The surface this binder covers runs across helices, strands and loops of a polymerase beta nucleotidyltransferase domain-containing protein from Hyphomicrobiales, mixing exposed tryptophans and small nonpolar residues with charged ones. The binder has 66 residues and meets it with two helices and the loop between them. All structures and outcomes here are computed, not measured.

Target sequence: MASRVHSPALRGGLHIDPAVEMAAVRLAEATDAEAIVLFGSRARGDNDGASDWDLCVILPDNVEWGRFTPVTLWPLVSDLGIPIQVVPIRRSVFEEKKTGINNLSHDIARDGVVIHGRPDRTASP

Starting binder: QNNYSREEKFLGYVAKVYVDYLEGKYDVDEDEETKDFIKYAKEYLEKNLGPDFTVEELKELYRKYL

The predicted pose of the binder on its target:
Amino acid sequence: MASRVHSPALRGGLHIDPAVEMAAVRLAEATDAEAIVLFGSRARGDNDGASDWDLCVILPDNVEWGRFTPVTLWPLVSDLGIPIQVVPIRRSVFEEKKTGINNLSHDIARDGVVIHGRPDRTASP
Amino acid sequence: QNNYSREEKFLGYVAKVYVDYLEGKYDVDEDEETKDFIKYAKEYLEKNLGPDFTVEELKELYRKYL
Repeated sequence: MASRVHSPALRGGLHIDPAVEMAAVRLAEATDAEAIVLFGSRARGDNDGASDWDLCVILPDNVEWGRFTPVTLWPLVSDLGIPIQVVPIRRSVFEEKKTGINNLSHDIARDGVVIHGRPDRTASP
Repeated sequence: QNNYSREEKFLGYVAKVYVDYLEGKYDVDEDEETKDFIKYAKEYLEKNLGPDFTVEELKELYRKYL
């Protein structure tokens, strides 16, 4: 079966490290995330072997301010043996910013690969 | 994985966050929660490296520890 880069239902032929899958599960459970989205060079396929894995955590809007930051979530990904970067963003912020330019939410909407949660929310403007 | 302590790995992680900010991956002026964690990252790096750290030092850190 041939690799599909452009399908939301496929990982586009990308090899997703099992530790990243574990990270996504841990993050989703800890945050009640609406989606976990791989982005950056690993999602685009233009990475090298030293590239980190960039995970966006799309949060429900009702999460307390400051509860989930890259810092507070780091313990969930720090023991998996690979470099994982975590970027939590509220659903409403993601939806507002994804149509802009020069911002992370736009890049995620353009290039992101959903690995956990509802792909239609991240794909539907 | 047994090359560096958790504290060393965290320093590399925070360095990467801040380099990503400097390279335009975050728009802190449009998202107050993003502004808060970037401010934290900067303060953490200043505490550990001094206030005059450079992008090259940060890249060396995360390439070393991550």

Each mutant carries substitutions in the working design, meaning the best binder so far.

Binder R6, in the first helix, lies against target W74 and hydrogen-bonds to S78, while F37, in the second, covers target T69 and P70. Is R6M/F37I harmful or helpful? Very harmful, the prediction says. No reliable bound arrangement emerges, so neither substitution can be singled out.

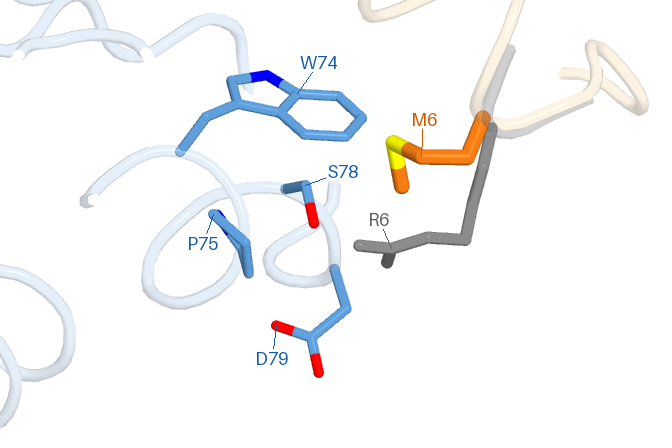
R6M, overlaid on the earlier pose, is shown near target W74 and S78, with the old side chain gray, the new one orange and target residues blue. These views use one predicted model apiece and draw its polar contacts as dashes; the discussion ignores those that don't recur across predictions.

Loop residue E30 pairs with target K97. E33, in the second helix, pairs with target R90, touches W65 and hydrogen-bonds to the G66 backbone. What does E30Q/E33R do to predicted affinity? It reduces it. The binder's placement becomes uncertain, plausibly because the salt bridges are gone.

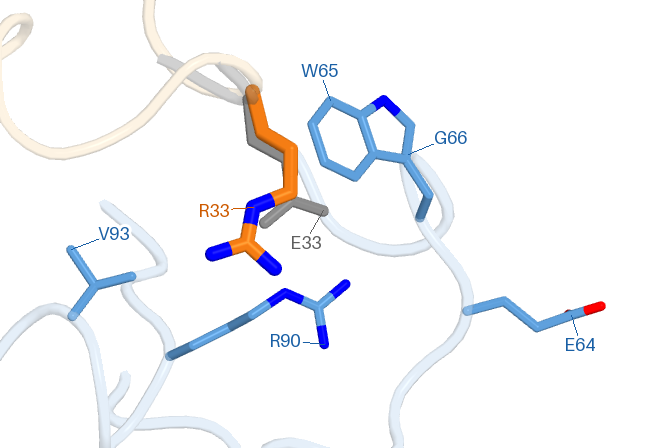
E33R is overlaid on the earlier pose near target W65, G66 and R90.

In the second helix, E32 rests on target W65 and D36 hydrogen-bonds to it. With E32P/D36S, is modelled binding tightened or loosened? Seemingly neither. Neither new residue holds a steady contact, suggesting that these contacts are dispensable here or their loss is offset. The starting binder stays.

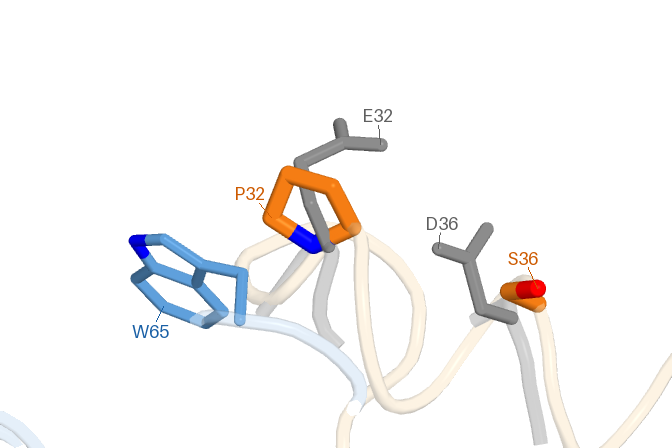
E32P/D36S is shown beside target W65.

V17, in the first helix, only grazes target Q85. Would you agree that V17L makes a better binder? Yes, it is predicted to bind far better, and it becomes the working design. Leucine reaches target P70, probably filling nonpolar space that valine cannot. Binder K16 and D27 gain contacts with target Q85 and N103 respectively, though Y13 loses its hydrogen bond to target Q85.

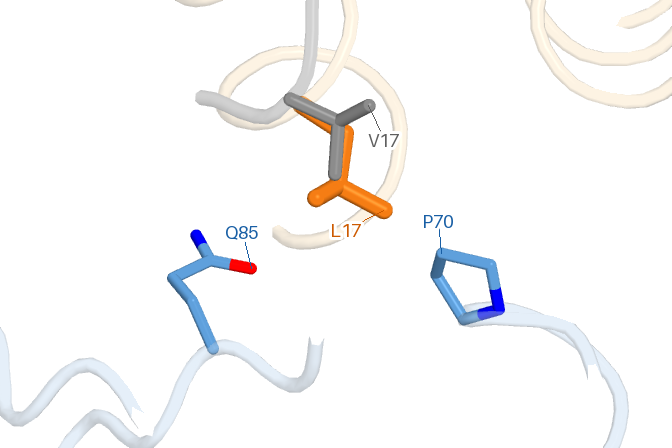
V17L is shown with target P70 and Q85.

L17 now sits against target P70. Does L17K disrupt association? Yes, severely, in the prediction. There is no dependable pose to inspect, but burying a charge against a nonpolar proline ring is likely to be costly.

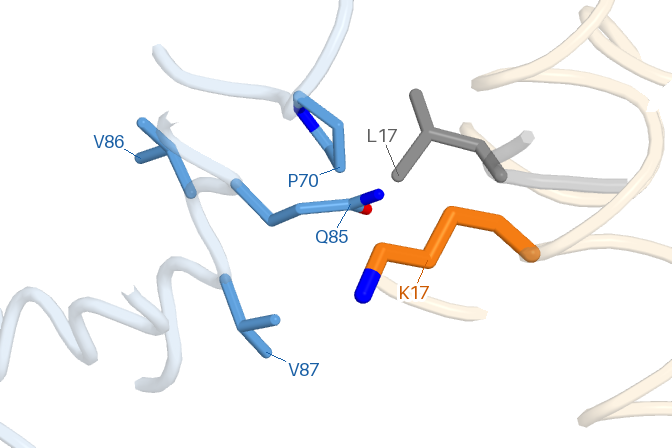
L17K is shown with target P70, Q85 and V87.

In the working design, F37 touches target P70. Is F37W harmful or helpful? Helpful, as computed, and it is carried forward. Tryptophan covers target T69 as well as P70, so the broader ring probably fits this patch more fully.

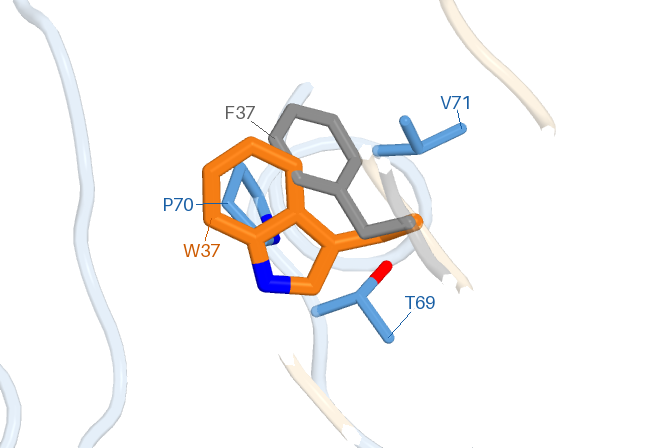
F37W is shown with target T69, P70 and V71.

Loop residue D31 brushes target V93, and E33 still engages target W65, G66 and R90. What does D31S/E33L do to expected affinity? It reduces it sharply. The binder shifts, S31 skims target W65 and P88, and L33 finds no stable partner. Losing glutamate's polar bonds is a likely cause, though the pair does not isolate it.

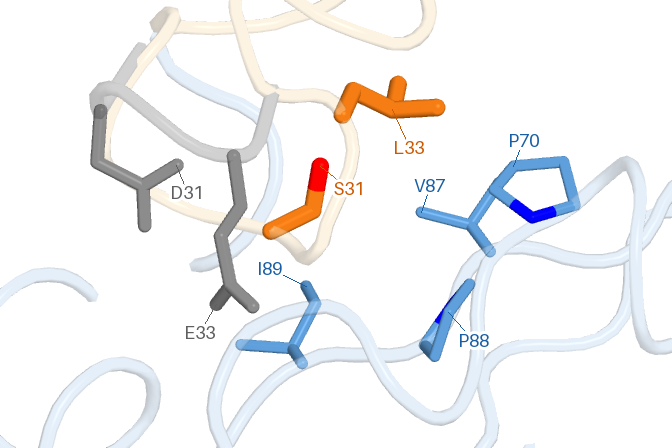
D31S/E33L is shown near target P70, V87 and P88, with the old binder overlaid on the new pose.

In the loop, K25 lies on target F39 and forms a salt bridge with D54, while D29 lightly meets target K97. With K25N/D29E, is binding tightened or loosened? Loosened, by the look of the prediction. N25 just reaches target L104, and E29 has no lasting contact. The missing charge pair may be responsible.

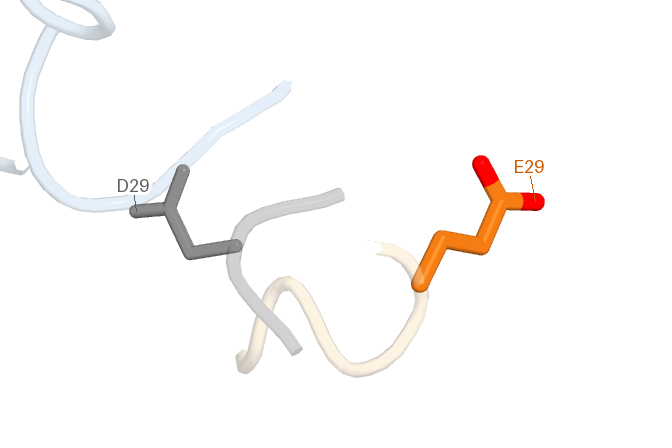
D29E is shown with the old binder overlaid on the new pose and no target residue close enough to draw.

R6 still contacts target W74 and S78, and E32 target W65. Would you agree that R6E/E32P makes a better binder? Yes, predicted binding improves, and both are kept. The new residues retain the old partners. Binder K9 gains a hydrogen bond to the target S78 backbone, and E30 settles against target K97 and N103. Proline may steady the start of the second helix, but either substitution could deserve the credit.

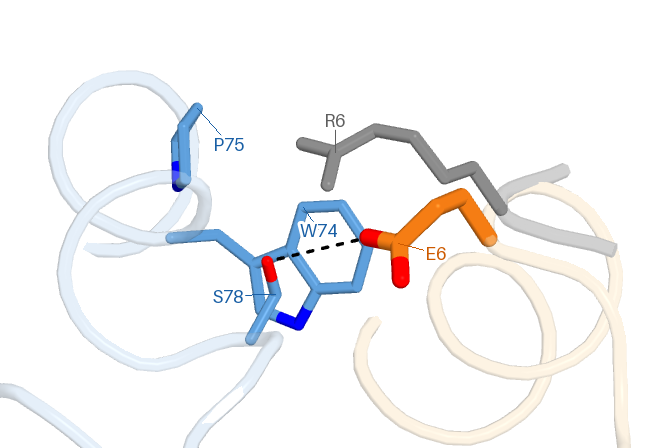
R6E is shown with target W74, P75 and S78.

Loop residue Y26 nestles against target V87 and L104. Does Y26W disrupt association? Yes, the modelled association weakens. Tryptophan keeps those partners, but the binder's D29 backbone loses its hydrogen bond to target K97, and E30 no longer rests on target L104. The larger ring may displace the loop.

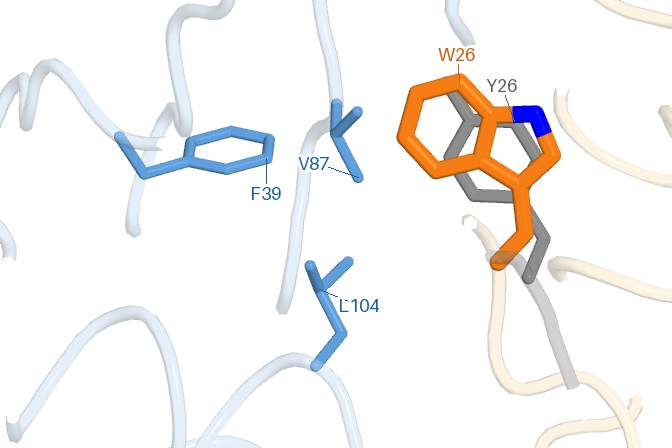
Y26W is shown with target F39, V87 and L104.

D36 hydrogen-bonds to target W65. Is D36S alone harmful or helpful? Harmful, according to the prediction. Serine touches that ring without the bond, the binder's loop loses contacts, and its D20 approaches the like-charged target D54. This substitution was tolerated earlier alongside E32P, so its cost seems to depend on the surrounding sequence.

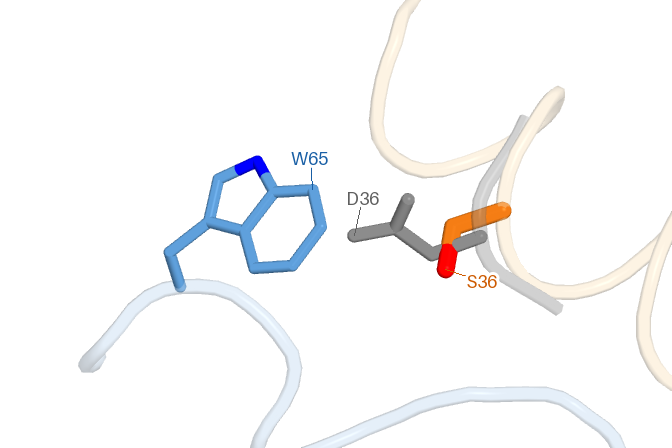
D36S is shown beside target W65.

By now E30 lies against target K97, N103 and L104, hydrogen-bonding to the L104 and S105 backbone and the S105 side chain. What does E30H do to computed affinity? It reduces it greatly. Histidine keeps only target K97, and neighboring loop contacts lapse. Its ring probably cannot reproduce a carboxylate's hydrogen bonds.

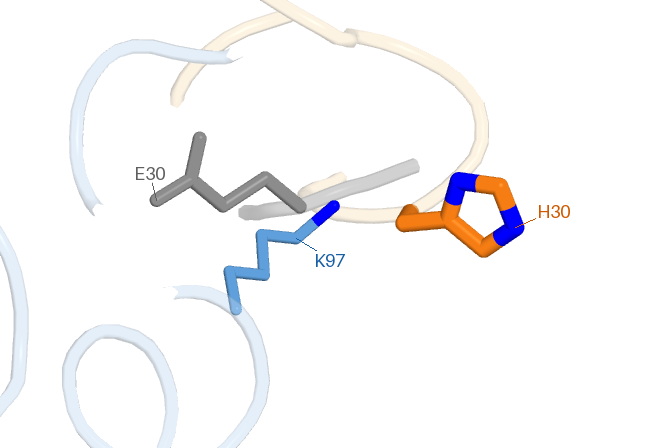
E30H is shown near target K97, with the old binder overlaid on the new pose.

Glutamine is close in shape to E30, which occupies that same site around target S105. With E30Q, is binding tightened or loosened? Loosened, as modelled. Q30 also keeps only target K97, despite a new salt bridge from binder D27 to that lysine. The site appears to need the negative charge as well as the shape.

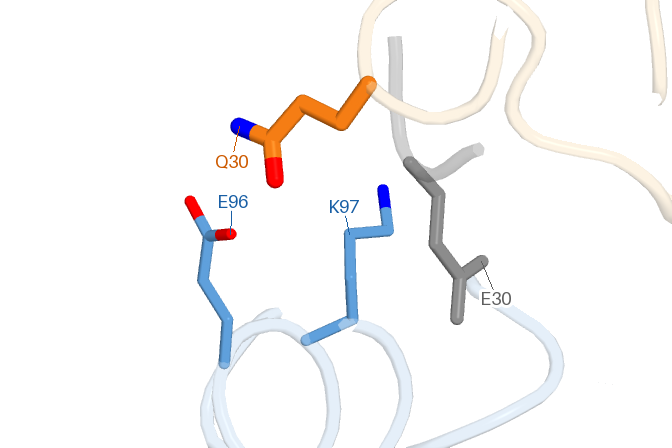
E30Q is shown near target E96 and K97, with the old binder overlaid on the new pose.

In the first helix, F10 presses on target V71 and W74, while V14 has no regular partner. Would you agree that F10R/V14I makes a better binder? No, it is predicted to bind worse. I14 reaches target V71, but R10 hardly meets the patch, and binder E6 and K9 lose their bonds to target S78. Arginine is probably a poor replacement for a ring on this nonpolar surface.

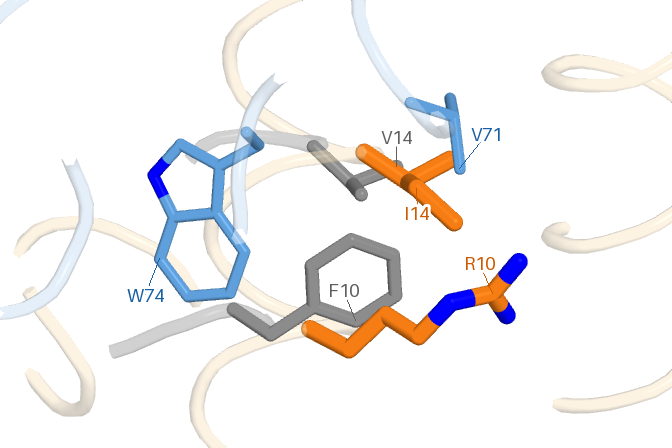
F10R/V14I is shown with target V71 and W74.

K25 still lies on target F39 and pairs with D54. Does K25E disrupt association? Yes, the prediction is for weaker binding. Glutamate leaves both for target L104, and other loop contacts slip. Together with the earlier mutant containing K25N, this suggests that target D54 favors a positive partner.

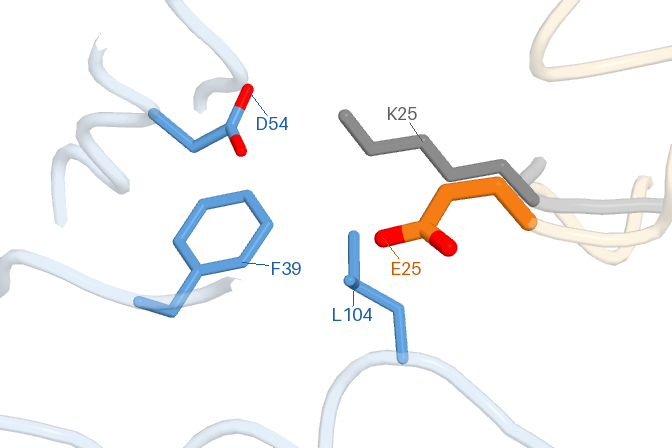
K25E is shown with target F39, D54 and L104.

K9, in the first helix, touches target W74 and hydrogen-bonds to the S78 backbone. A41, in the second, makes no consistent contact. Is K9R/A41V harmful or helpful? Helpful, as predicted, and both join the working design. R9 keeps only the backbone bond, V41 grazes target V71, and binder E6 loses its bond to target S78. These contacts do not explain the gain.

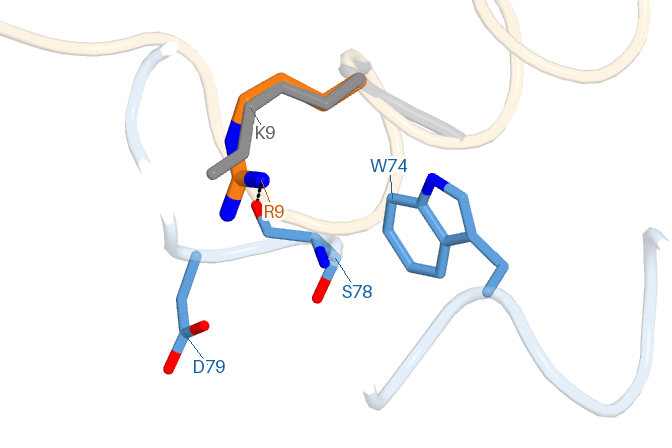
K9R is shown with target W74, S78 and D79.

Y13, in the first helix, fits among target P70, W74 and Q85 and hydrogen-bonds to the P70 backbone. What does Y13W do to predicted affinity? It reduces it steeply. Tryptophan keeps the bond but trades packing on target P70 for I84, while the binder's loop loses contacts with target F39 and L104. The extra bulk may push the binder out of its close fit.

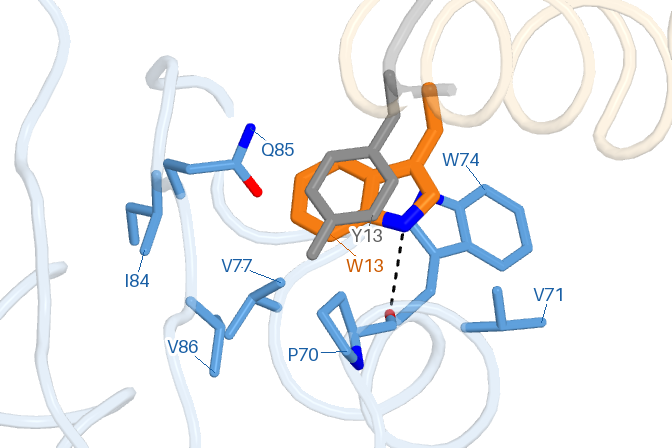
Y13W is shown with target P70, W74, I84 and Q85.

The best design overall carries R6E/K9R/V17L/E32P/F37W/A41V and is predicted to bind far better than the start, with a confidently modelled interface.

Final binder: QNNYSEEERFLGYVAKLYVDYLEGKYDVDEDPETKDWIKYVKEYLEKNLGPDFTVEELKELYRKYL

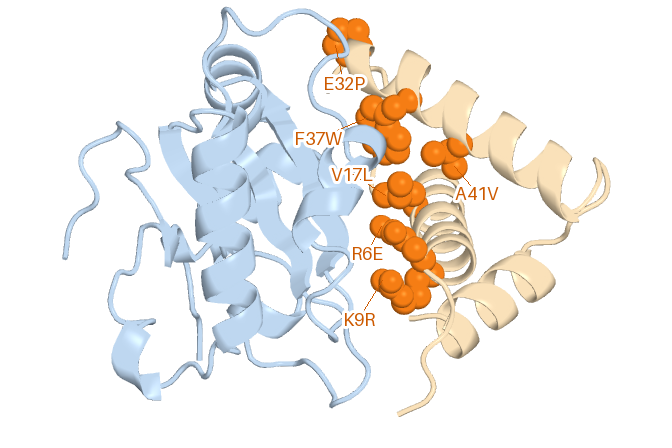
The final complex is shown with the target pale blue, the binder pale orange and the side chains that differ from the start as orange spheres.

What, then, does this target want? The predictions favor a nonpolar core over target P70, V71 and W74, built from binder F10, Y13, L17, W37 and the untested Y40. Leucine at 17 and tryptophan at 37 each help on their own. Added size is not always welcome, however, since tyrosine outperforms tryptophan at 13 and 26. Mutants with a positive charge at 10 or 17 fare worse.

Around that core, the predictions favor matched polar groups: lysine at 25 for target D54, glutamate at 30 for target L104 and S105, glutamate at 33 for target R90 and G66, and aspartate at 36 for target W65. Avoid neutralizing or reversing these charges, bearing in mind that the evidence for 33, like that for 10, comes only from paired substitutions. R6E/E32P and K9R/A41V are also favored, but only as pairs whose individual contributions remain unknown.